Side-chain replacements in a minibinder against a NERD domain-containing protein

The binder covers a surface of a NERD domain-containing protein built mostly from beta strands, with some loop residues near the N-terminus. Isoleucines, leucines and valines lie there among arginines and acidic side chains.

The target sequence, which may be one domain of the protein, is: MPVDGFVVDIVRGDLLIEIQTGNFSSIKHKLRTLTEEHPVRLVYPVARNKWLVKLPRDGEGDPRRRKSPKHGTCAHLFDELVSLPRLLNRANFTVEVLLIHEEEVRRYVGNRAWRRRGWATEERRLLEVVDRRLFASPADLACLIPADLAEPFTTADLADAIGEQRRLAQKMAYCLRKMHVLTPVDKRGNAILYVRRQT

The starting 83-residue minibinder is: MSEFEAKVPVPESTLRLVDGKVRRFEGEELSVRGRRYRFTPIVRREGDELVVTIIAETEDKRILEALFIGVVLPSELEERLRR

Here is the predicted structure of the unmutated complex.
Amino acid sequence: MPVDGFVVDIVRGDLLIEIQTGNFSSIKHKLRTLTEEHPVRLVYPVARNKWLVKLPRDGEGDPRRRKSPKHGTCAHLFDELVSLPRLLNRANFTVEVLLIHEEEVRRYVGNRAWRRRGWATEERRLLEVVDRRLFASPADLACLIPADLAEPFTTADLADAIGEQRRLAQKMAYCLRKMHVLTPVDKRGNAILYVRRQT
Amino acid sequence: MSEFEAKVPVPESTLRLVDGKVRRFEGEELSVRGRRYRFTPIVRREGDELVVTIIAETEDKRILEALFIGVVLPSELEERLRR
């Protein structure tokens, strides 16, 4: 049964649950519409550890499995949240990050996947949930800023403090500013200095 | 019938709700992508974690994973485990 003209991943009583592994911009209109009349939980699975399994080309041999060097964290939510930062200002919209162990199975398909040297994703398997973090408000997201990070701080200072790339810290600061939990207060050269907004 | 199983970390208060027993929840139903699915969650404790198994009449692993996610959300899991 559609809800407000949309098919929702899971419906439980009043609560609408949407599971998204990425591309939040494609569902912005859906989420905005659903939250007008319904509580919505956006679930974002992030692979803390991921294994890649390449199936045999041409059906001969055994699959080959290797561990990806990439490690997802809760802060990686901000890679997607930049597309819809103001939705968490709504009381009936929440985001839950599931940190998981994941297996990605790839099959050789040749020219159709030239950017991946001919390999396409056939399947992603959830192996284990290793952590769960619910963000019910902008204040909950602000808790991802280490408490001991001195104010005022730049996005470079933030990146160093959380062990992430500067690009991610920039997205984080952008989102938290739009959520009114960070405030720009000065500049150091071209770099904006931020403080946490107390409420 | 197919099944999906994964471990889930939970707070100590939730671990105590299982108390060394296997909890089986017959007759569960969720709407997934506009279709209703009957399924059976089975919850047991292993150390400081719960192991949640989903049994359902579907071969679609994505449906099994969605049913699992629907069960293991914090308030949903605790509600099922209450005595």

Every gain, loss and tie described here is a computational estimate, as is every structure, and none is measured. Each design is made from the reference, meaning the best design so far, and compared with it. The starting sequence is the first reference.

1. E76Q changes a glutamate in binder helix 3 that lies against target R12 and forms a salt bridge with it. The replacement is predicted to be tolerated, and the reference stays. Q76 still rests on R12 and now hydrogen bonds to it, so a neutral polar group seems able to stand in for the charge.

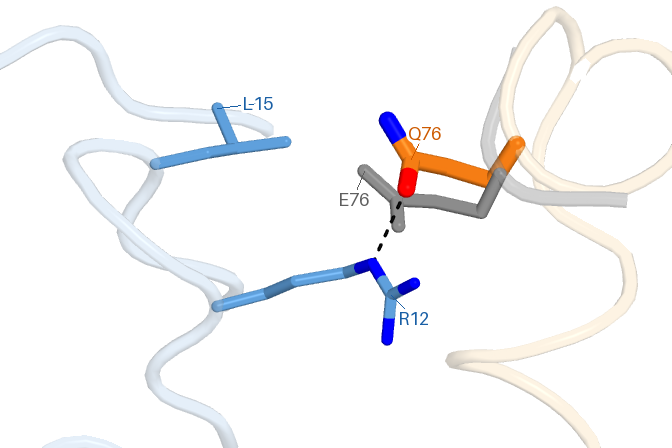
E76Q beside target R12 and L15, with the old side chain in gray, the new one in orange and target residues in blue. The close-ups each come from a single predicted structure, whose polar contacts are dashed; the description keeps to bonds found in a majority of the models.

2. F68L replaces an aromatic ring in binder helix 2 that sits against target L126 and V129. This design ranks far worse and is dropped. L68 only grazes L126 and no longer reaches V129. Leucine is still hydrophobic, which suggests that this patch also needs the size and shape of the ring.

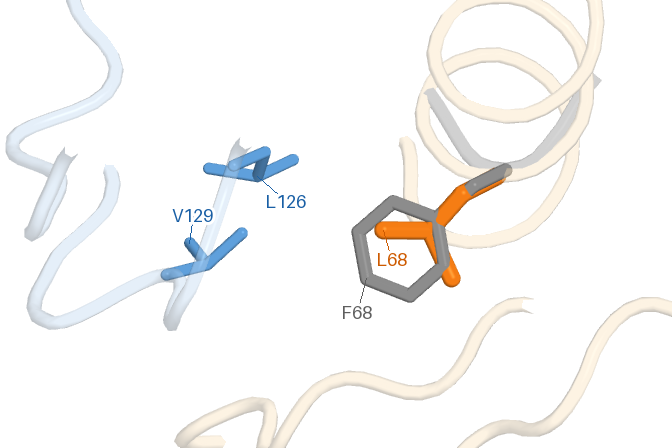
F68L with target L126 and V129.

3. K61F alters a helix 2 lysine that pairs with target E123 but also lies near the like charge of target R125. The ranking is about level, so K61 stays. F61 hardly meets E123, and binder F68 loses its contact with target L126. Giving up an attraction and a repulsion together may roughly cancel out.

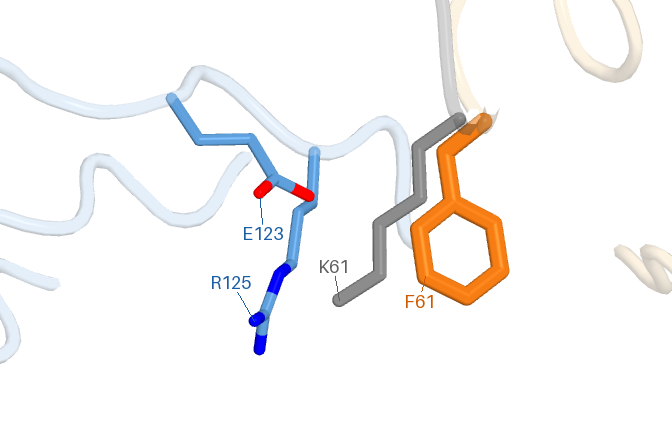
K61F with target E123 and R125.

4. E76I puts a branched hydrocarbon in place of the glutamate paired with target R12. It ranks about the same as the reference and is not kept. I76 has no steady target contact, and the interface adjusts elsewhere. Among other changes, binder V32 takes over from L30 against target I10, and binder K7 gains a backbone hydrogen bond to target L127. As with E76Q, the salt bridge looks dispensable.

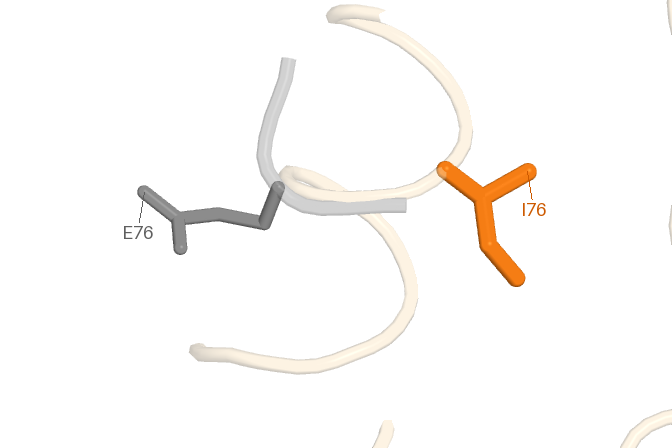
E76I, with the old binder laid onto the new pose and no target residue close enough to draw.

5. K7M+E65Q changes binder strand 1 and helix 2. K7 leans on target E128 and pairs backbone to backbone with target V129, while E65 lies against target L126 and hydrogen bonds to its backbone. The combination is predicted to be severely damaging and is discarded. The binder cannot be placed reliably, so there are no new contacts to interpret. Both residues hold the same stretch of target strand, and either replacement, or both, could be responsible.

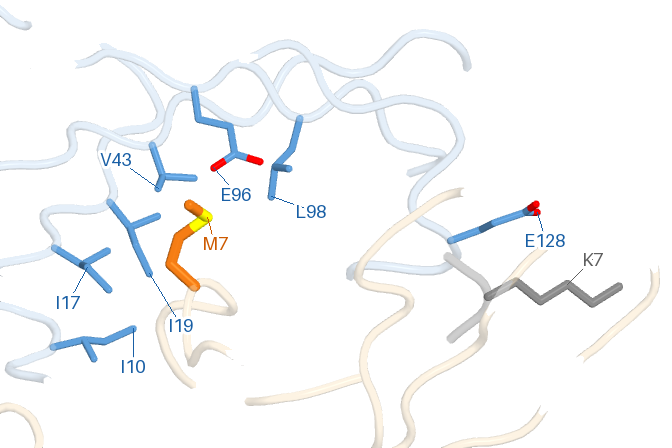
K7M laid onto the earlier design's pose, with target I10, I17, I19, V43, E96, L98 and E128.

6. S31K lengthens a residue in binder strand 2 whose backbone hydrogen bonds to that of target V11. The effect is neutral in silico, leaving the reference in place. K31 keeps the bond and adds side-chain contact with V11. A main-chain pairing probably depends little on which side chain is attached.

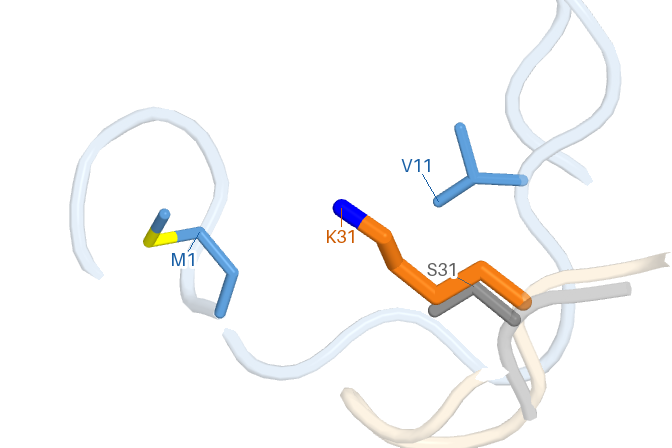
S31K with target M1 and V11.

7. S31Y+F68Q replaces the serine paired with target V11 and the ring that covers target L126 and V129. The design underperforms in silico and is set aside. Y31 keeps its backbone pairing, but the pose shifts and Q68 makes a backbone hydrogen bond with target R132 instead of the old packing. Binder F4 and K7 also lose their hold on target L126, E128 and V129. Given F68L, the missing ring is a plausible cause, though this pair does not separate the two replacements.

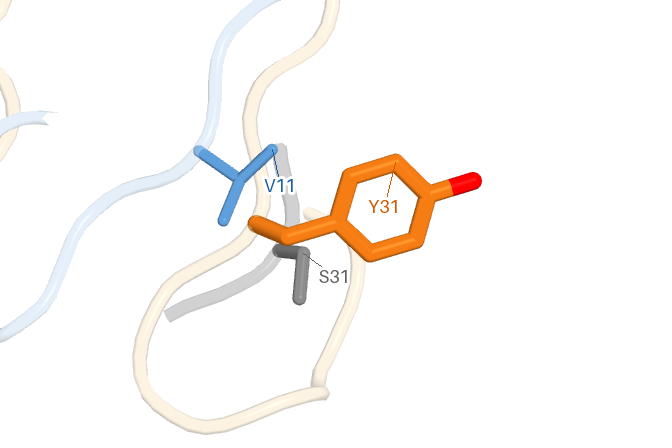
S31Y with target V11.

8. A66G+R80F removes a helix 2 methyl group that rests on target I10, along with a helix 3 positive charge near target R12. The pair ranks on a par with the reference and is not carried forward. G66 and F80 only brush those partners, while binder I69 gains contact with I10 and binder L30 loses it. Both replacements may be neutral, or a loss at one may offset a gain at the other.

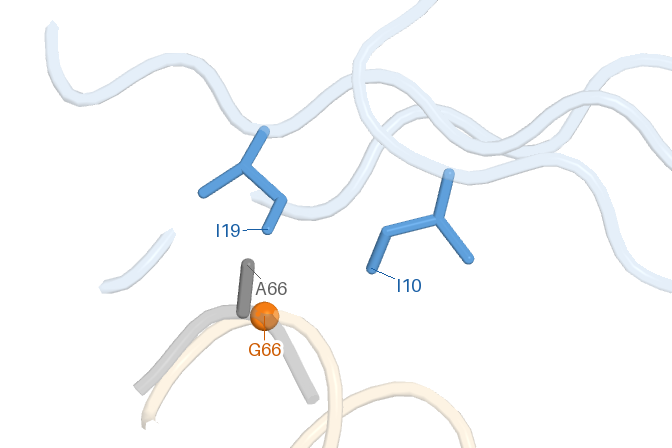
A66G with target I10 and I19.

9. V8E introduces an acid in binder strand 1, where valine lies against target R132. The design ranks far worse, and V8 is retained. No dependable pose emerges, so contacts cannot explain the result. One might expect glutamate to pair with the arginine, but valine may instead suit the hydrocarbon part of that side chain, in a spot where a charge would be costly to bury.

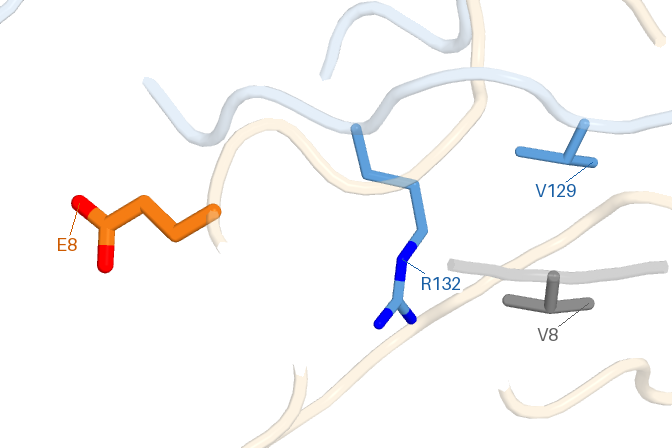
V8E laid onto the earlier design's pose, with target V129 and R132.

10. R33K changes a binder loop arginine that forms backbone hydrogen bonds with target V8 and D9, plus a salt bridge with D9. Lysine is predicted to be tolerated, and the reference is unchanged. Only the backbone bond to D9 remains, which suggests that the salt bridge adds little.

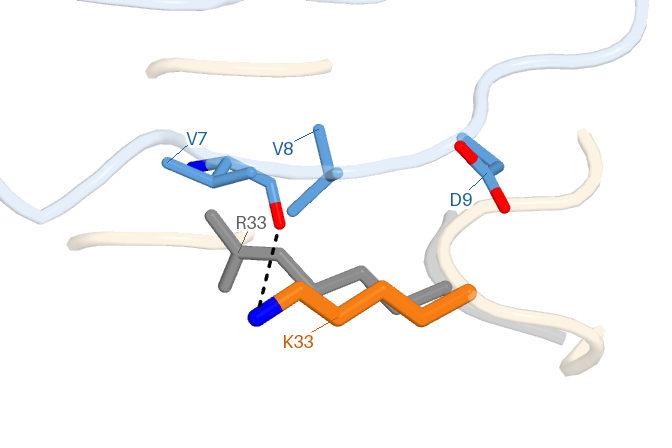
R33K with target V7, V8 and D9.

11. L30M swaps a strand 2 leucine touching target I10 and R12 for a more flexible hydrophobic residue. The ranking hardly moves, so L30 stays. M30 contacts only I10, while binder V8 loses target R132 and binder F68 loses target L126. The position seems to allow some variation in hydrophobic shape.

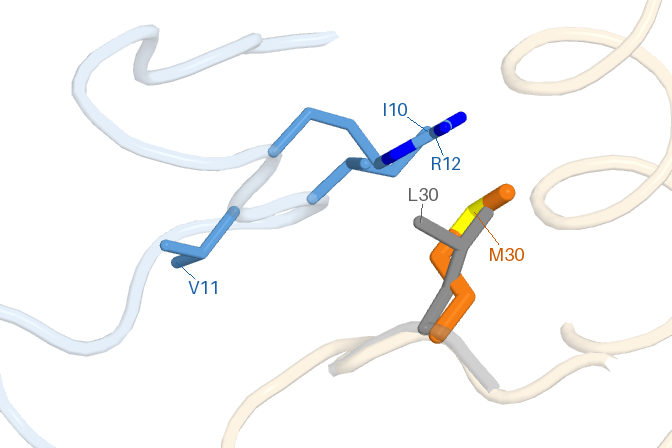
L30M with target I10, V11 and R12.

12. L73T places a small polar residue in the loop after binder helix 2, where leucine contacts target I17. This design ranks better and becomes the reference. T73 hydrogen bonds to target R41 and E96. Binder P74 gains a backbone hydrogen bond to R41 and contact with target L134, although binder P9 loses its bond to target R132. A hydroxyl can both donate and accept hydrogen bonds, which probably suits these charged neighbors better than leucine does.

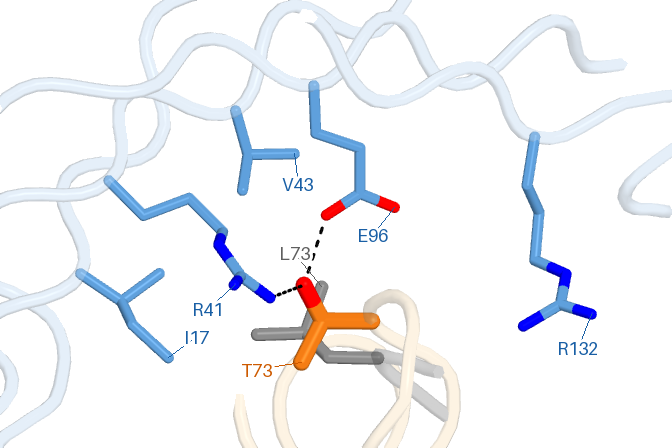
L73T with target I17, R41, V43, E96 and R132.

13. F4V, made with T73 in place, shrinks a strand 1 ring that lies on target L126. It underperforms in silico by a wide margin and is dropped. V4 makes no steady target contact. Binder A6 moves against L126, but binder E65 loses its hydrogen bond there, and binder V8 and L30 lose contact with target R132 and I10, respectively. Valine is apparently too short to anchor this side of the interface.

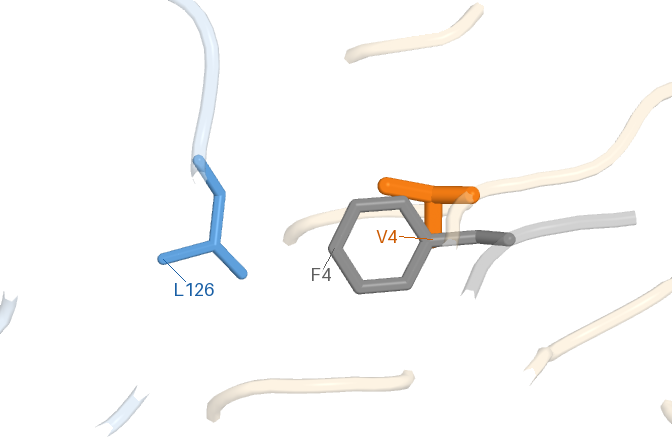
F4V with target L126.

14. S31T adds a methyl group to the strand 2 serine, which in this reference both touches target V11 and pairs with its backbone. The result is a tie in the ranking, so the reference keeps serine. T31 makes the same contacts, again suggesting that the main chain does most of the work here.

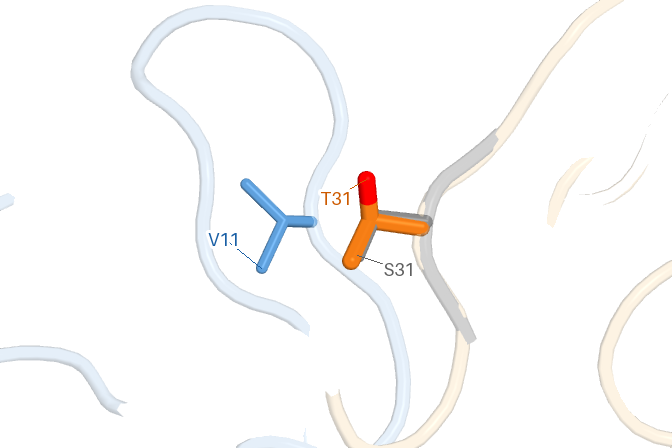
S31T with target V11.

15. S75N changes a binder loop serine that has no steady contact with the target. The replacement is predicted to be advantageous, and the reference now carries L73T+S75N. N75 makes only a glancing contact with target L134, too little to explain the gain. An effect on the shape of the loop leading into helix 3 is possible.

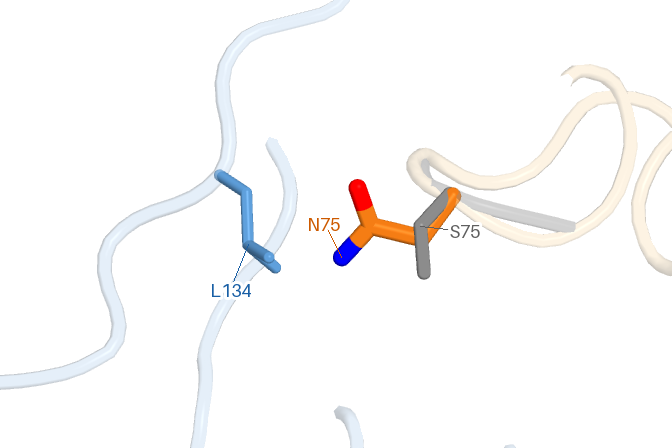
S75N with target L134.

16. S31T+R80L alters the serine paired with target V11 and the helix 3 arginine near target R12. The design outperforms the reference in silico and takes its place. T31 keeps the V11 contacts, and L80 just skims R12. That arginine now hydrogen bonds to the backbone of binder G70, V71 and E76, gives up its salt bridge with E76 and is no longer close to binder R83. Binder L30 loses contact with target I10. Less positive charge nearby may let R12 settle against the binder. Still, although S31T alone is neutral in design 14, R80L is never tested alone and A66G+R80F brings no gain, so the credit stays with the pair.

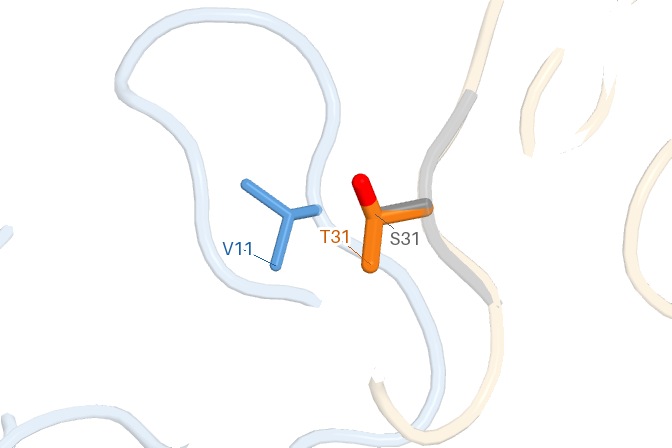
S31T beside target V11.

The best design overall is design 16, which carries S31T+L73T+S75N+R80L. It ranks far better than the start, and its interface is predicted with confidence.

Its sequence is: MSEFEAKVPVPESTLRLVDGKVRRFEGEELTVRGRRYRFTPIVRREGDELVVTIIAETEDKRILEALFIGVVTPNELEELLRR

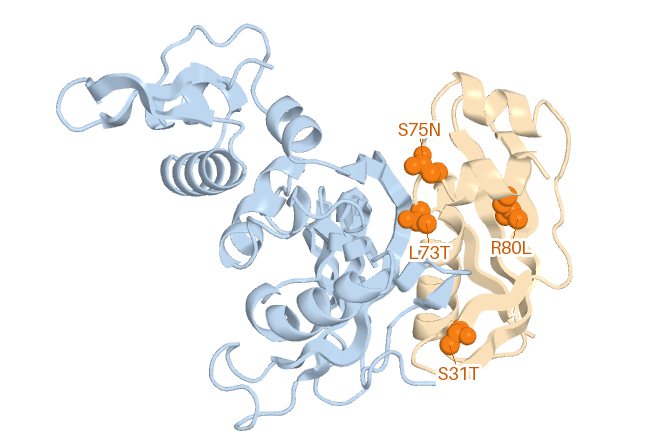
The whole final complex, with the target in pale blue, the binder in pale orange and the side chains that differ from the start as orange spheres.

Against this target, the predictions favor large aromatic side chains at binder positions 4 and 68, covering target L126 and V129, and a nonpolar valine at binder position 8, against target V129 and R132. Binder I69, never varied, fills the hydrophobic patch of target I19, V43 and L98. Backbone pairing runs from binder positions 7, 31 and 33 to target V129, V11 and D9, respectively, and positions 31 and 33 allow some freedom of side chain.

Around that core, the predictions favor a small hydrogen-bonding threonine at binder position 73, facing target R41 and E96, asparagine at 75, and an uncharged leucine at 80 together with threonine at 31. The salt bridges from binder positions 33, 61 and 76 each appear optional. The changes to avoid are shrinking F4 or F68, placing an acid at position 8, and making K7M and E65Q together.